Client: How does a binder grip a strand surface where aromatic and aliphatic side chains lie among charges of both signs? That is the problem at this site on the SynChlorMet cassette protein ScmD.

The target sequence is: MIKSEDKPVRNEMLVLREEFDDWAILFDPDTGEGFGLNPVSVFVWKHLDGQNTMTEITKKVLAHFDETPENAHDEINEFVENLLKKGYAGYET

My starting nanobody is: QVQLQESGGGLVQPGGSLRLSCAASGSLFRILMVGWYRQPPGKQREWVATIFRDDDTYYADSVKGRFAISRDNAKNTVYLQMNDLKPEDTAVYYCNAVVGPEQSWGQGTQVTVSS

Predicted complex (target, then binder):
Amino acid sequence: MIKSEDKPVRNEMLVLREEFDDWAILFDPDTGEGFGLNPVSVFVWKHLDGQNTMTEITKKVLAHFDETPENAHDEINEFVENLLKKGYAGYET
Amino acid sequence: QVQLQESGGGLVQPGGSLRLSCAASGSLFRILMVGWYRQPPGKQREWVATIFRDDDTYYADSVKGRFAISRDNAKNTVYLQMNDLKPEDTAVYYCNAVVGPEQSWGQGTQVTVSS
Repeated sequence: MIKSEDKPVRNEMLVLREEFDDWAILFDPDTGEGFGLNPVSVFVWKHLDGQNTMTEITKKVLAHFDETPENAHDEINEFVENLLKKGYAGYET
Repeated sequence: QVQLQESGGGLVQPGGSLRLSCAASGSLFRILMVGWYRQPPGKQREWVATIFRDDDTYYADSVKGRFAISRDNAKNTVYLQMNDLKPEDTAVYYCNAVVGPEQSWGQGTQVTVSS
């Protein structure tokens, strides 16, 4: 379970493909798996750099986007936890 | 939801060629990614090739240099050109499209490579 002070880092072997309609695909060139990302998820992905805590990432999302749902904090955590389970993100030790 | 229809499968001798087609309902410009997958008899579905909206392409190692993925936006169709076919290429071939958070699969087309 991800903690508010954790600083996850994205797996740099994955390819982020930003598209013209503000969506993106997170693509694994070894397996062909593609994972669709909405604009908020793209923003979160870009901040998985080992320098931002989950709390800081959430605050940056809320500051950057004008209209976020009331449960944005939980949705961001769930998104990052899913990335961790898939091996698309991890922790620096 | 995007609907996909594969065609172009058939029986071919080793060393032969086939071109598969994946016709999409609606405009290909909204489709972020189209992939070809295959399911050999008695095995799990495996990735073959992918094309992105900007025509960038990726291939599984087993088909690299023999297969080419391309698209024709005017026909709303993605192609898989298969050359130098081998018995191990025998499978049902499926196309898959990603449109935002959604994915769509076609029904599949059989390719059989047999001497």

Consultant: It has to cover nonpolar surface without stranding a charge away from water or a partner. Every structure and binding effect here comes from computation, not experiment. Numbering runs sequentially along each chain, with no antibody scheme.

Client: The binder's Thr50, in CDR2, rests against the target's Phe27. Does mutating threonine 50 to glutamate improve predicted binding over the start?

Consultant: No, predicted binding declines. The mutant has no reliable modelled placement, so I can only infer that a carboxylate is unwelcome beside that nonpolar ring.

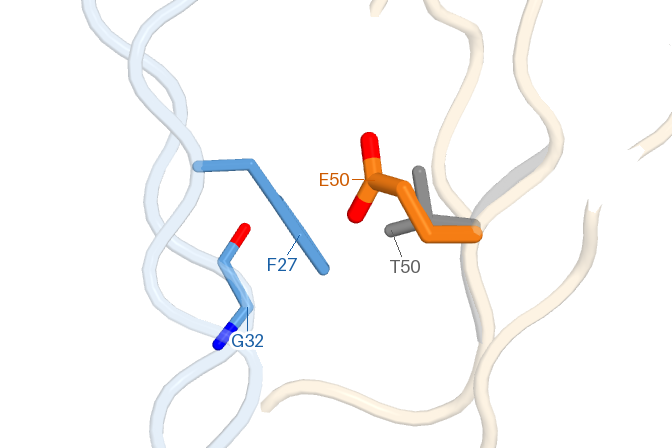
Threonine 50 to glutamate, with the old side chain gray, the new one orange, and target Phe27 and Gly32 blue. In every panel, a dashed line is a polar contact in that particular model; a bond that most other predictions lack is treated as absent in the text.

Client: Our Asp54, in CDR2, forms a salt bridge with target Arg17. Rate aspartate 54 to glutamate as positive, negative or null for predicted affinity.

Consultant: Null, most likely. The bridge survives, though some packing elsewhere is lost. Either acid seems able to reach the arginine. Ties aren't carried forward, so aspartate stays.

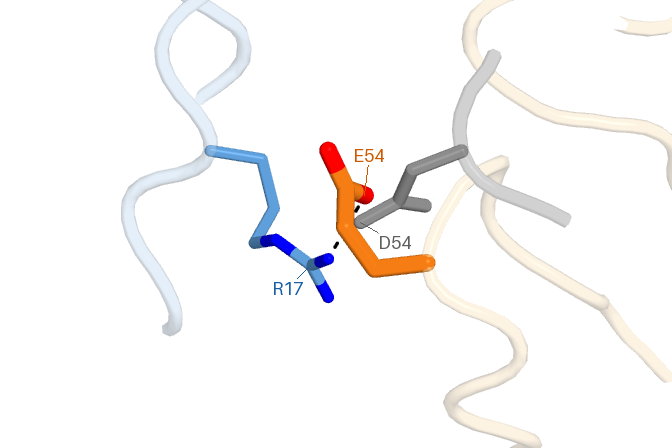
Aspartate 54 to glutamate, with target Arg17.

Client: Our Asp56, also in CDR2, lies against target Arg17 and pairs with its charge. What happens with aspartate 56 to tryptophan?

Consultant: Predicted binding decreases. The pose is too uncertain to read, but trading a charge partner for a bulky neutral ring is a plausible cause.

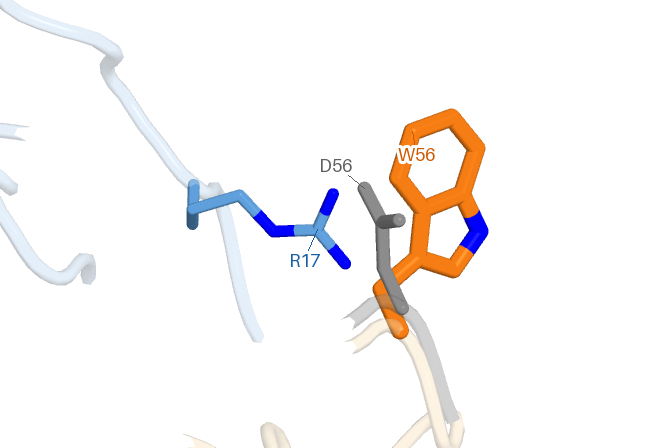
Aspartate 56 to tryptophan, with target Arg17.

Client: In CDR1, our Phe29 only grazes target Phe20. Does phenylalanine 29 to leucine compromise modelled binding?

Consultant: No, it matches the starting design. Leucine makes no lasting target contact, which suggests the ring's light touch contributes little.

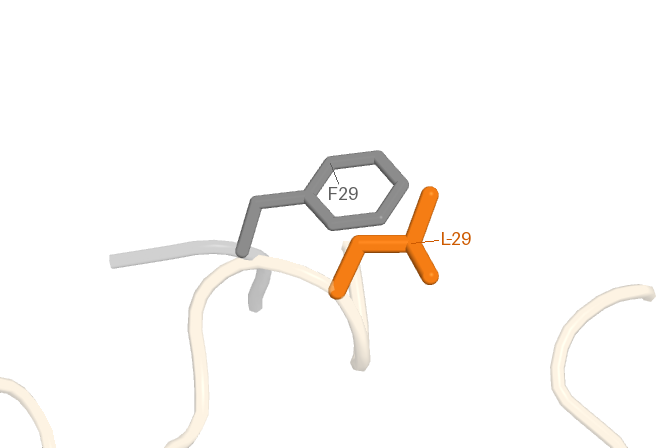
Phenylalanine 29 to leucine, with no target residue near enough to draw.

Client: Our CDR2 Arg53 touches target Glu19 and Phe20, forming a salt bridge with the glutamate. Is arginine 53 to histidine expected to keep, gain or lose binding?

Consultant: It's expected to keep it. Histidine loses the bridge and just brushes Phe20, while our Phe52 leaves target Ile25. Perhaps that bridge barely repays the cost of taking its charges out of water.

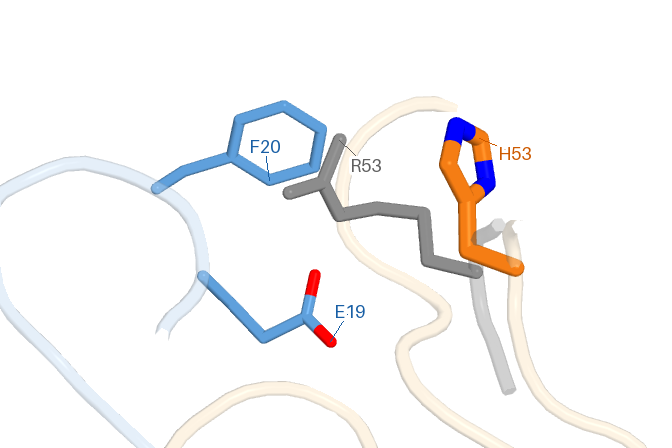
Arginine 53 to histidine, with target Glu19 and Phe20.

Client: Our Leu32, in CDR1, sits against target Glu19 and Ile25. Does leucine 32 to phenylalanine improve predicted binding?

Consultant: Yes, predicted binding improves, and this becomes the best design so far. The ring keeps both contacts and reaches target Phe20 and Trp23, while our Arg30 also meets Phe20. Wider coverage may help, although the gain could also come from removing a leucine that suits this partly acidic spot poorly.

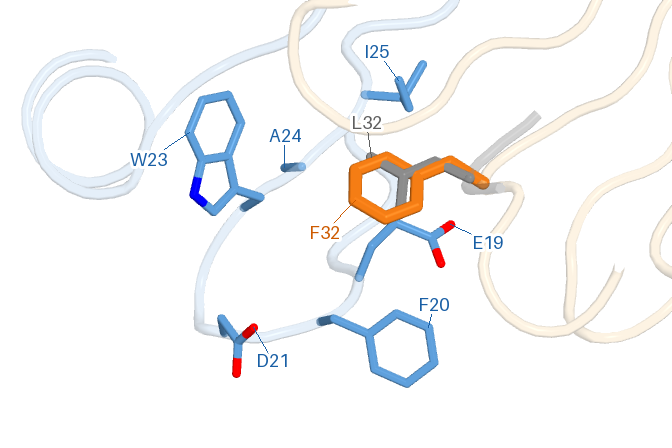
Leucine 32 to phenylalanine, with target Glu19, Phe20, Trp23 and Ile25.

Client: With Phe32 in place, our Asp56 still bridges to target Arg17. How do you rate aspartate 56 to tryptophan now?

Consultant: Negative for predicted affinity, most likely. Tryptophan lies against the arginine but cannot form a salt bridge. Contact alone apparently doesn't replace the opposite charge.

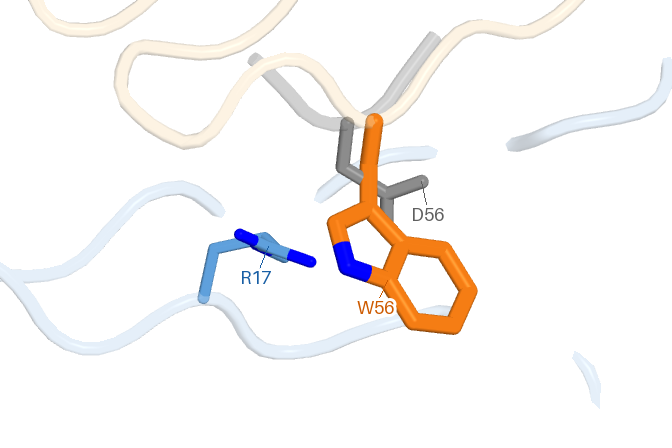
Aspartate 56 to tryptophan, with target Arg17.

Client: Our Gly100, in CDR3, skims target Trp23 and Gly36. What happens if I introduce glycine 100 to tyrosine?

Consultant: Computed binding stays put, so glycine remains. Tyrosine settles against both residues and our Met33 gains contact with target Ile25. However, our Arg30 leaves target Phe20 and our Pro101 leaves Trp23, so gains and losses may cancel in this setting.

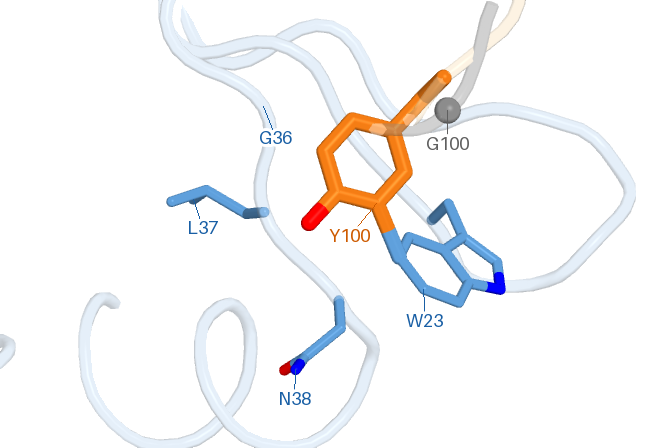
Glycine 100 to tyrosine, with target Trp23, Gly36, Leu37 and Asn38.

Client: Does aspartate 56 to glutamate, at our salt bridge to target Arg17, compromise predicted binding?

Consultant: No, it matches the best design so far. Glutamate keeps the bridge and lies along the arginine. Set beside the tryptophan result, this suggests charge matters more here than exact length.

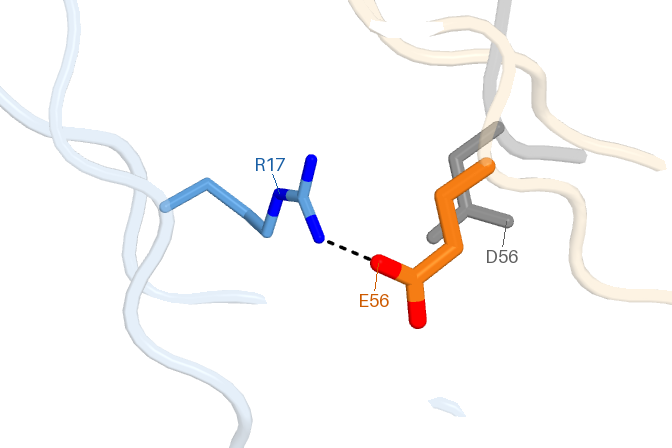
Aspartate 56 to glutamate, with target Arg17.

Client: Our Phe32 contacts target Glu19, Phe20, Trp23 and Ile25. Should I expect phenylalanine 32 to glutamate to keep, gain or lose binding?

Consultant: It's predicted to keep it. Glutamate retains only the Glu19 contact, bringing like charges close together. The contacts don't explain this tolerance, and it warns against treating the ring as essential. Phe32 stays.

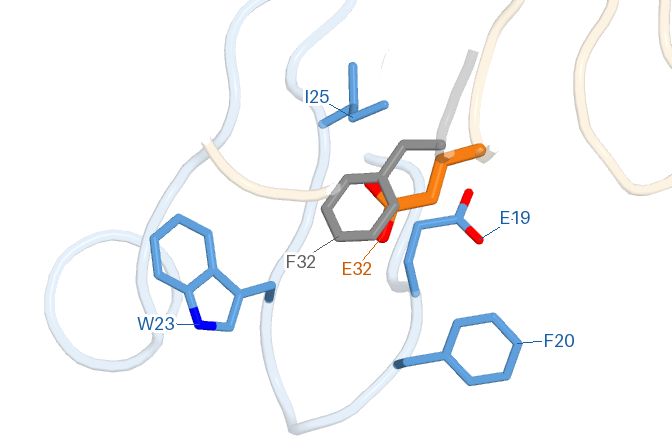
Phenylalanine 32 to glutamate, with target Glu19, Phe20, Trp23 and Ile25.

Client: Our CDR2 Asp55 has no stable contact with the target. Does aspartate 55 to glycine improve modelled binding?

Consultant: No, modelled binding is on a par. Glycine doesn't engage the target either. Our Asp56 gains packing against target Arg17 while our Arg30 loses target Phe20. This acid seems dispensable because it has no partner across the interface.

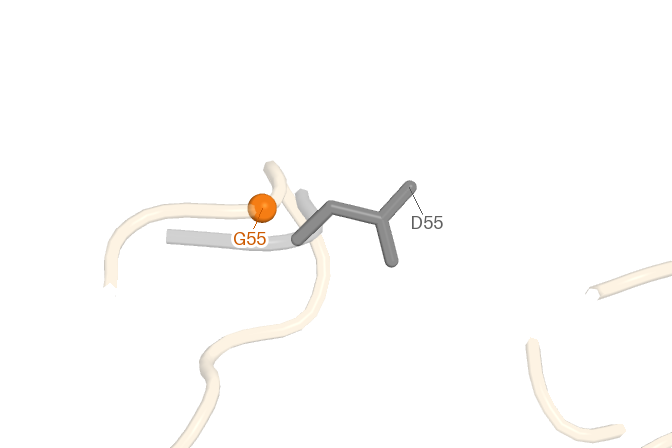
Aspartate 55 to glycine, with no target residue near enough to draw.

Client: Our Arg30, in CDR1, leans on target Phe20. Is arginine 30 to serine positive, negative or null?

Consultant: Null for predicted affinity, most likely. The short serine holds no steady contact, so the arginine's touch is probably incidental.

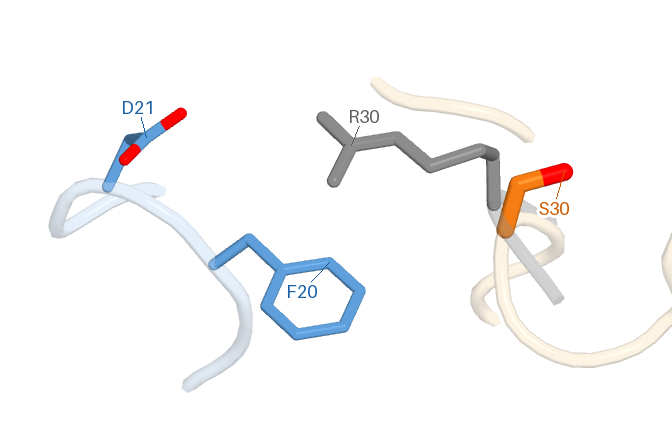
Arginine 30 to serine, with target Phe20 and Asp21.

Client: Our Pro101, in CDR3, rests on target Trp23. What happens with proline 101 to aspartate?

Consultant: Predicted binding increases, and Asp101 joins Phe32 in the best design so far. Aspartate still touches Trp23, and our Asp56 adds packing against target Arg17. Those contacts hardly explain the gain. Releasing proline's backbone constraint might let the loop settle better, or the new charge might matter.

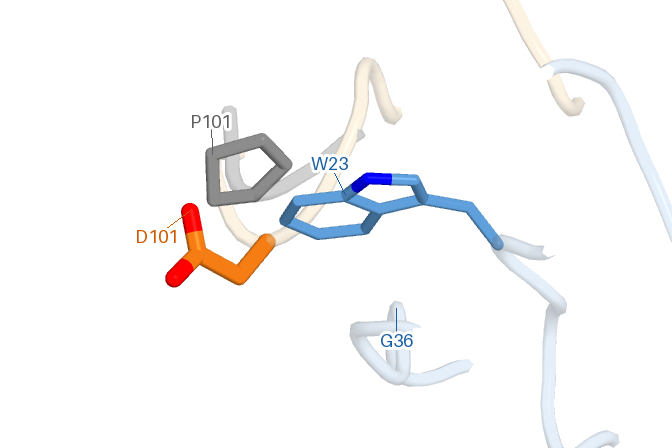
Proline 101 to aspartate, with target Trp23 and Gly36.

Client: Our Asp56 now both lies against target Arg17 and bridges to it. Does aspartate 56 to glutamate compromise predicted binding in this background?

Consultant: No, it matches it. Both interactions persist, again suggesting that either acid serves.

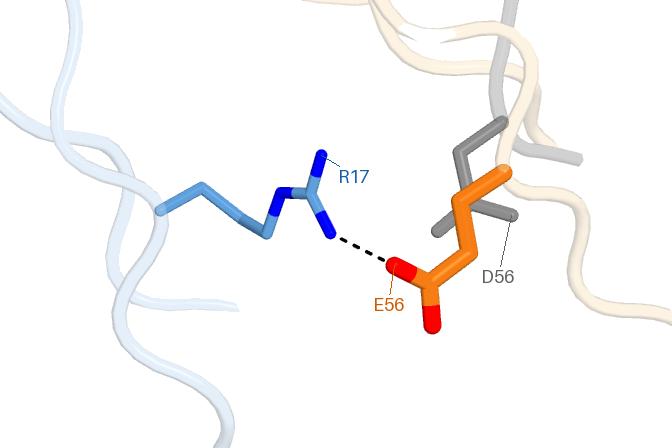
Aspartate 56 to glutamate, with target Arg17.

Client: Our Gly100 still only brushes target Trp23 and Gly36. Is glycine 100 to serine expected to keep, gain or lose binding?

Consultant: It's expected to keep it. Serine makes firmer contact with Trp23, but probably covers too little surface to matter.

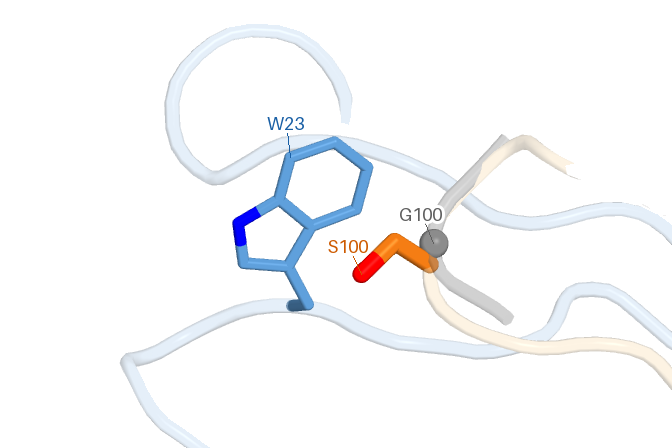
Glycine 100 to serine, with target Trp23.

Client: Our CDR2 Phe52 nestles among target Arg17, Ile25 and Phe27. Does phenylalanine 52 to tryptophan improve on the best design so far?

Consultant: No, predicted binding declines sharply. No trustworthy pose emerges, so the new contacts are unknown. My inference is that the space fits a phenyl ring closely and can't take the larger indole.

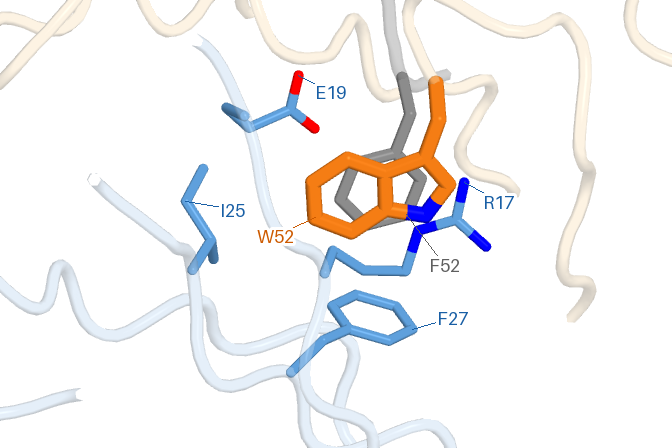
Phenylalanine 52 to tryptophan, with target Arg17, Glu19, Ile25 and Phe27.

Client: Our Tyr58, in CDR2, covers target Phe27 and Pro29. How do you rate tyrosine 58 to leucine?

Consultant: Null for computed affinity, most likely. Leucine keeps Phe27 but gives up Pro29, and our Phe52 loses target Ile25. Nonpolar contact with Phe27 may be all this position needs.

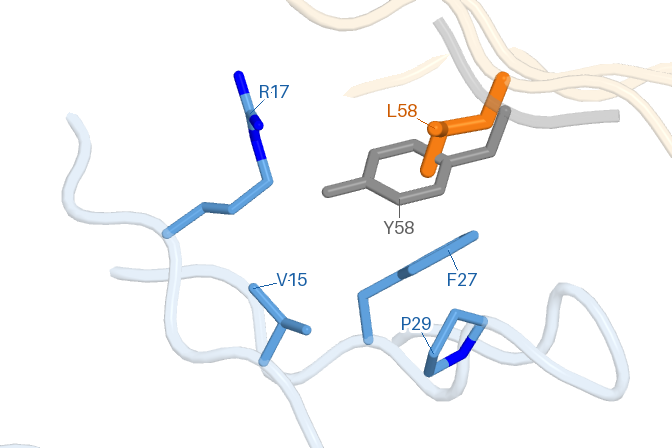
Tyrosine 58 to leucine, with target Val15, Arg17, Phe27 and Pro29.

Client: Back to our Thr50, against target Phe27. What happens with threonine 50 to leucine?

Consultant: Predicted binding decreases. Leucine touches target Phe27 and Gly32, but our Met33 loses Phe27 and our Asp56 loses its packing against target Arg17. Since glutamate also fares worse, the position may simply lack room for longer side chains, charged or not.

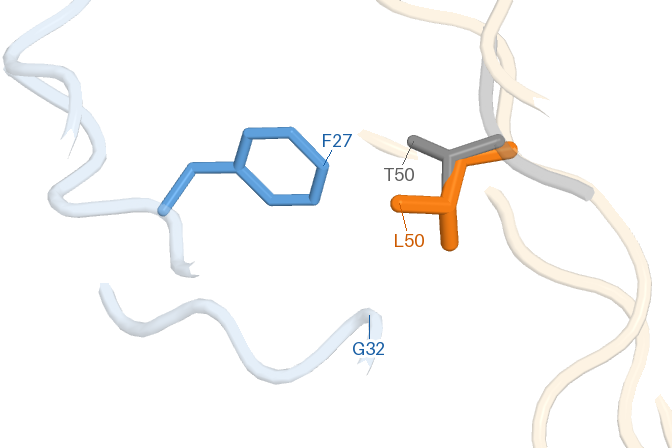
Threonine 50 to leucine, with target Phe27 and Gly32.

Client: Our Gly100, now beside Asp101, lightly touches target Trp23 and Gly36. Does glycine 100 to tyrosine compromise predicted binding here?

Consultant: No, it's a large predicted improvement, and it is kept. Tyrosine hydrogen-bonds to target Asp21 and lies against both Asp21 and Trp23, although our Met33 loses target Phe27. The same mutation is neutral beside Pro101, and only residue 101 differs between those backgrounds. Replacing the proline plausibly lets the loop point the tyrosine hydroxyl at the target's carboxylate.

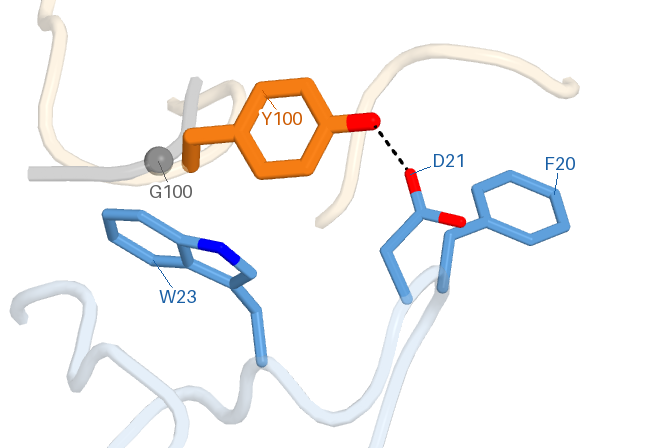
Glycine 100 to tyrosine, with target Phe20, Asp21 and Trp23.

Client: Which design is best overall?

Consultant: The one combining leucine 32 to phenylalanine, proline 101 to aspartate and glycine 100 to tyrosine. It is predicted to bind far better than the start, and its interface is modelled with confidence.

Its sequence is: QVQLQESGGGLVQPGGSLRLSCAASGSLFRIFMVGWYRQPPGKQREWVATIFRDDDTYYADSVKGRFAISRDNAKNTVYLQMNDLKPEDTAVYYCNAVVYDEQSWGQGTQVTVSS

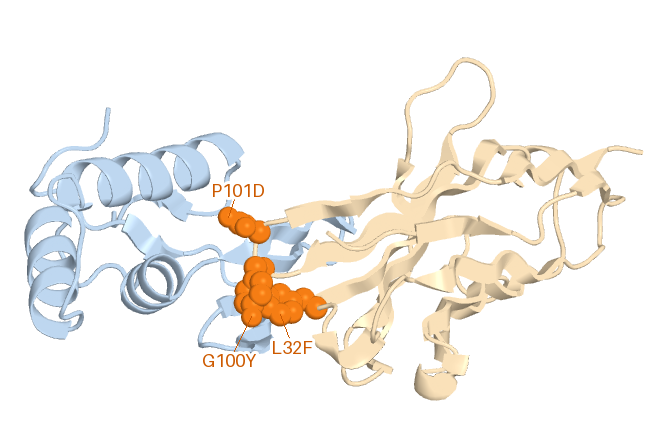
The final complex, with the target pale blue, the binder pale orange, and side chains that differ from the start as orange spheres.

Client: So what does this target want from a binder?

Consultant: The predictions favor a closely fitted nonpolar center over target Ile25 and Phe27, made by the binder's Met33, Thr50, Phe52, Tyr58 and Val98, with leucine tolerated at 58. In the framework, our Tyr37 hydrogen-bonds to the backbone of target Gly32, and our Trp47 covers that same loop. No mutant tests binder positions 33, 37, 47 or 98.

Around that center, they favor acids at binder positions 54 and 56, facing target Arg17, and either aspartate or glutamate will do. At 32, phenylalanine beats leucine, though glutamate does about as well as the ring. In CDR3 they favor Asp101 together with Tyr100, whose ring and hydroxyl suit target Trp23 and Asp21. Binder positions 29, 30, 53 and 55 tolerate the changes tried.

They argue against enlarging our Phe52 to tryptophan, lengthening Thr50 to glutamate or leucine, and trading the acid at 56 for a bulky neutral ring.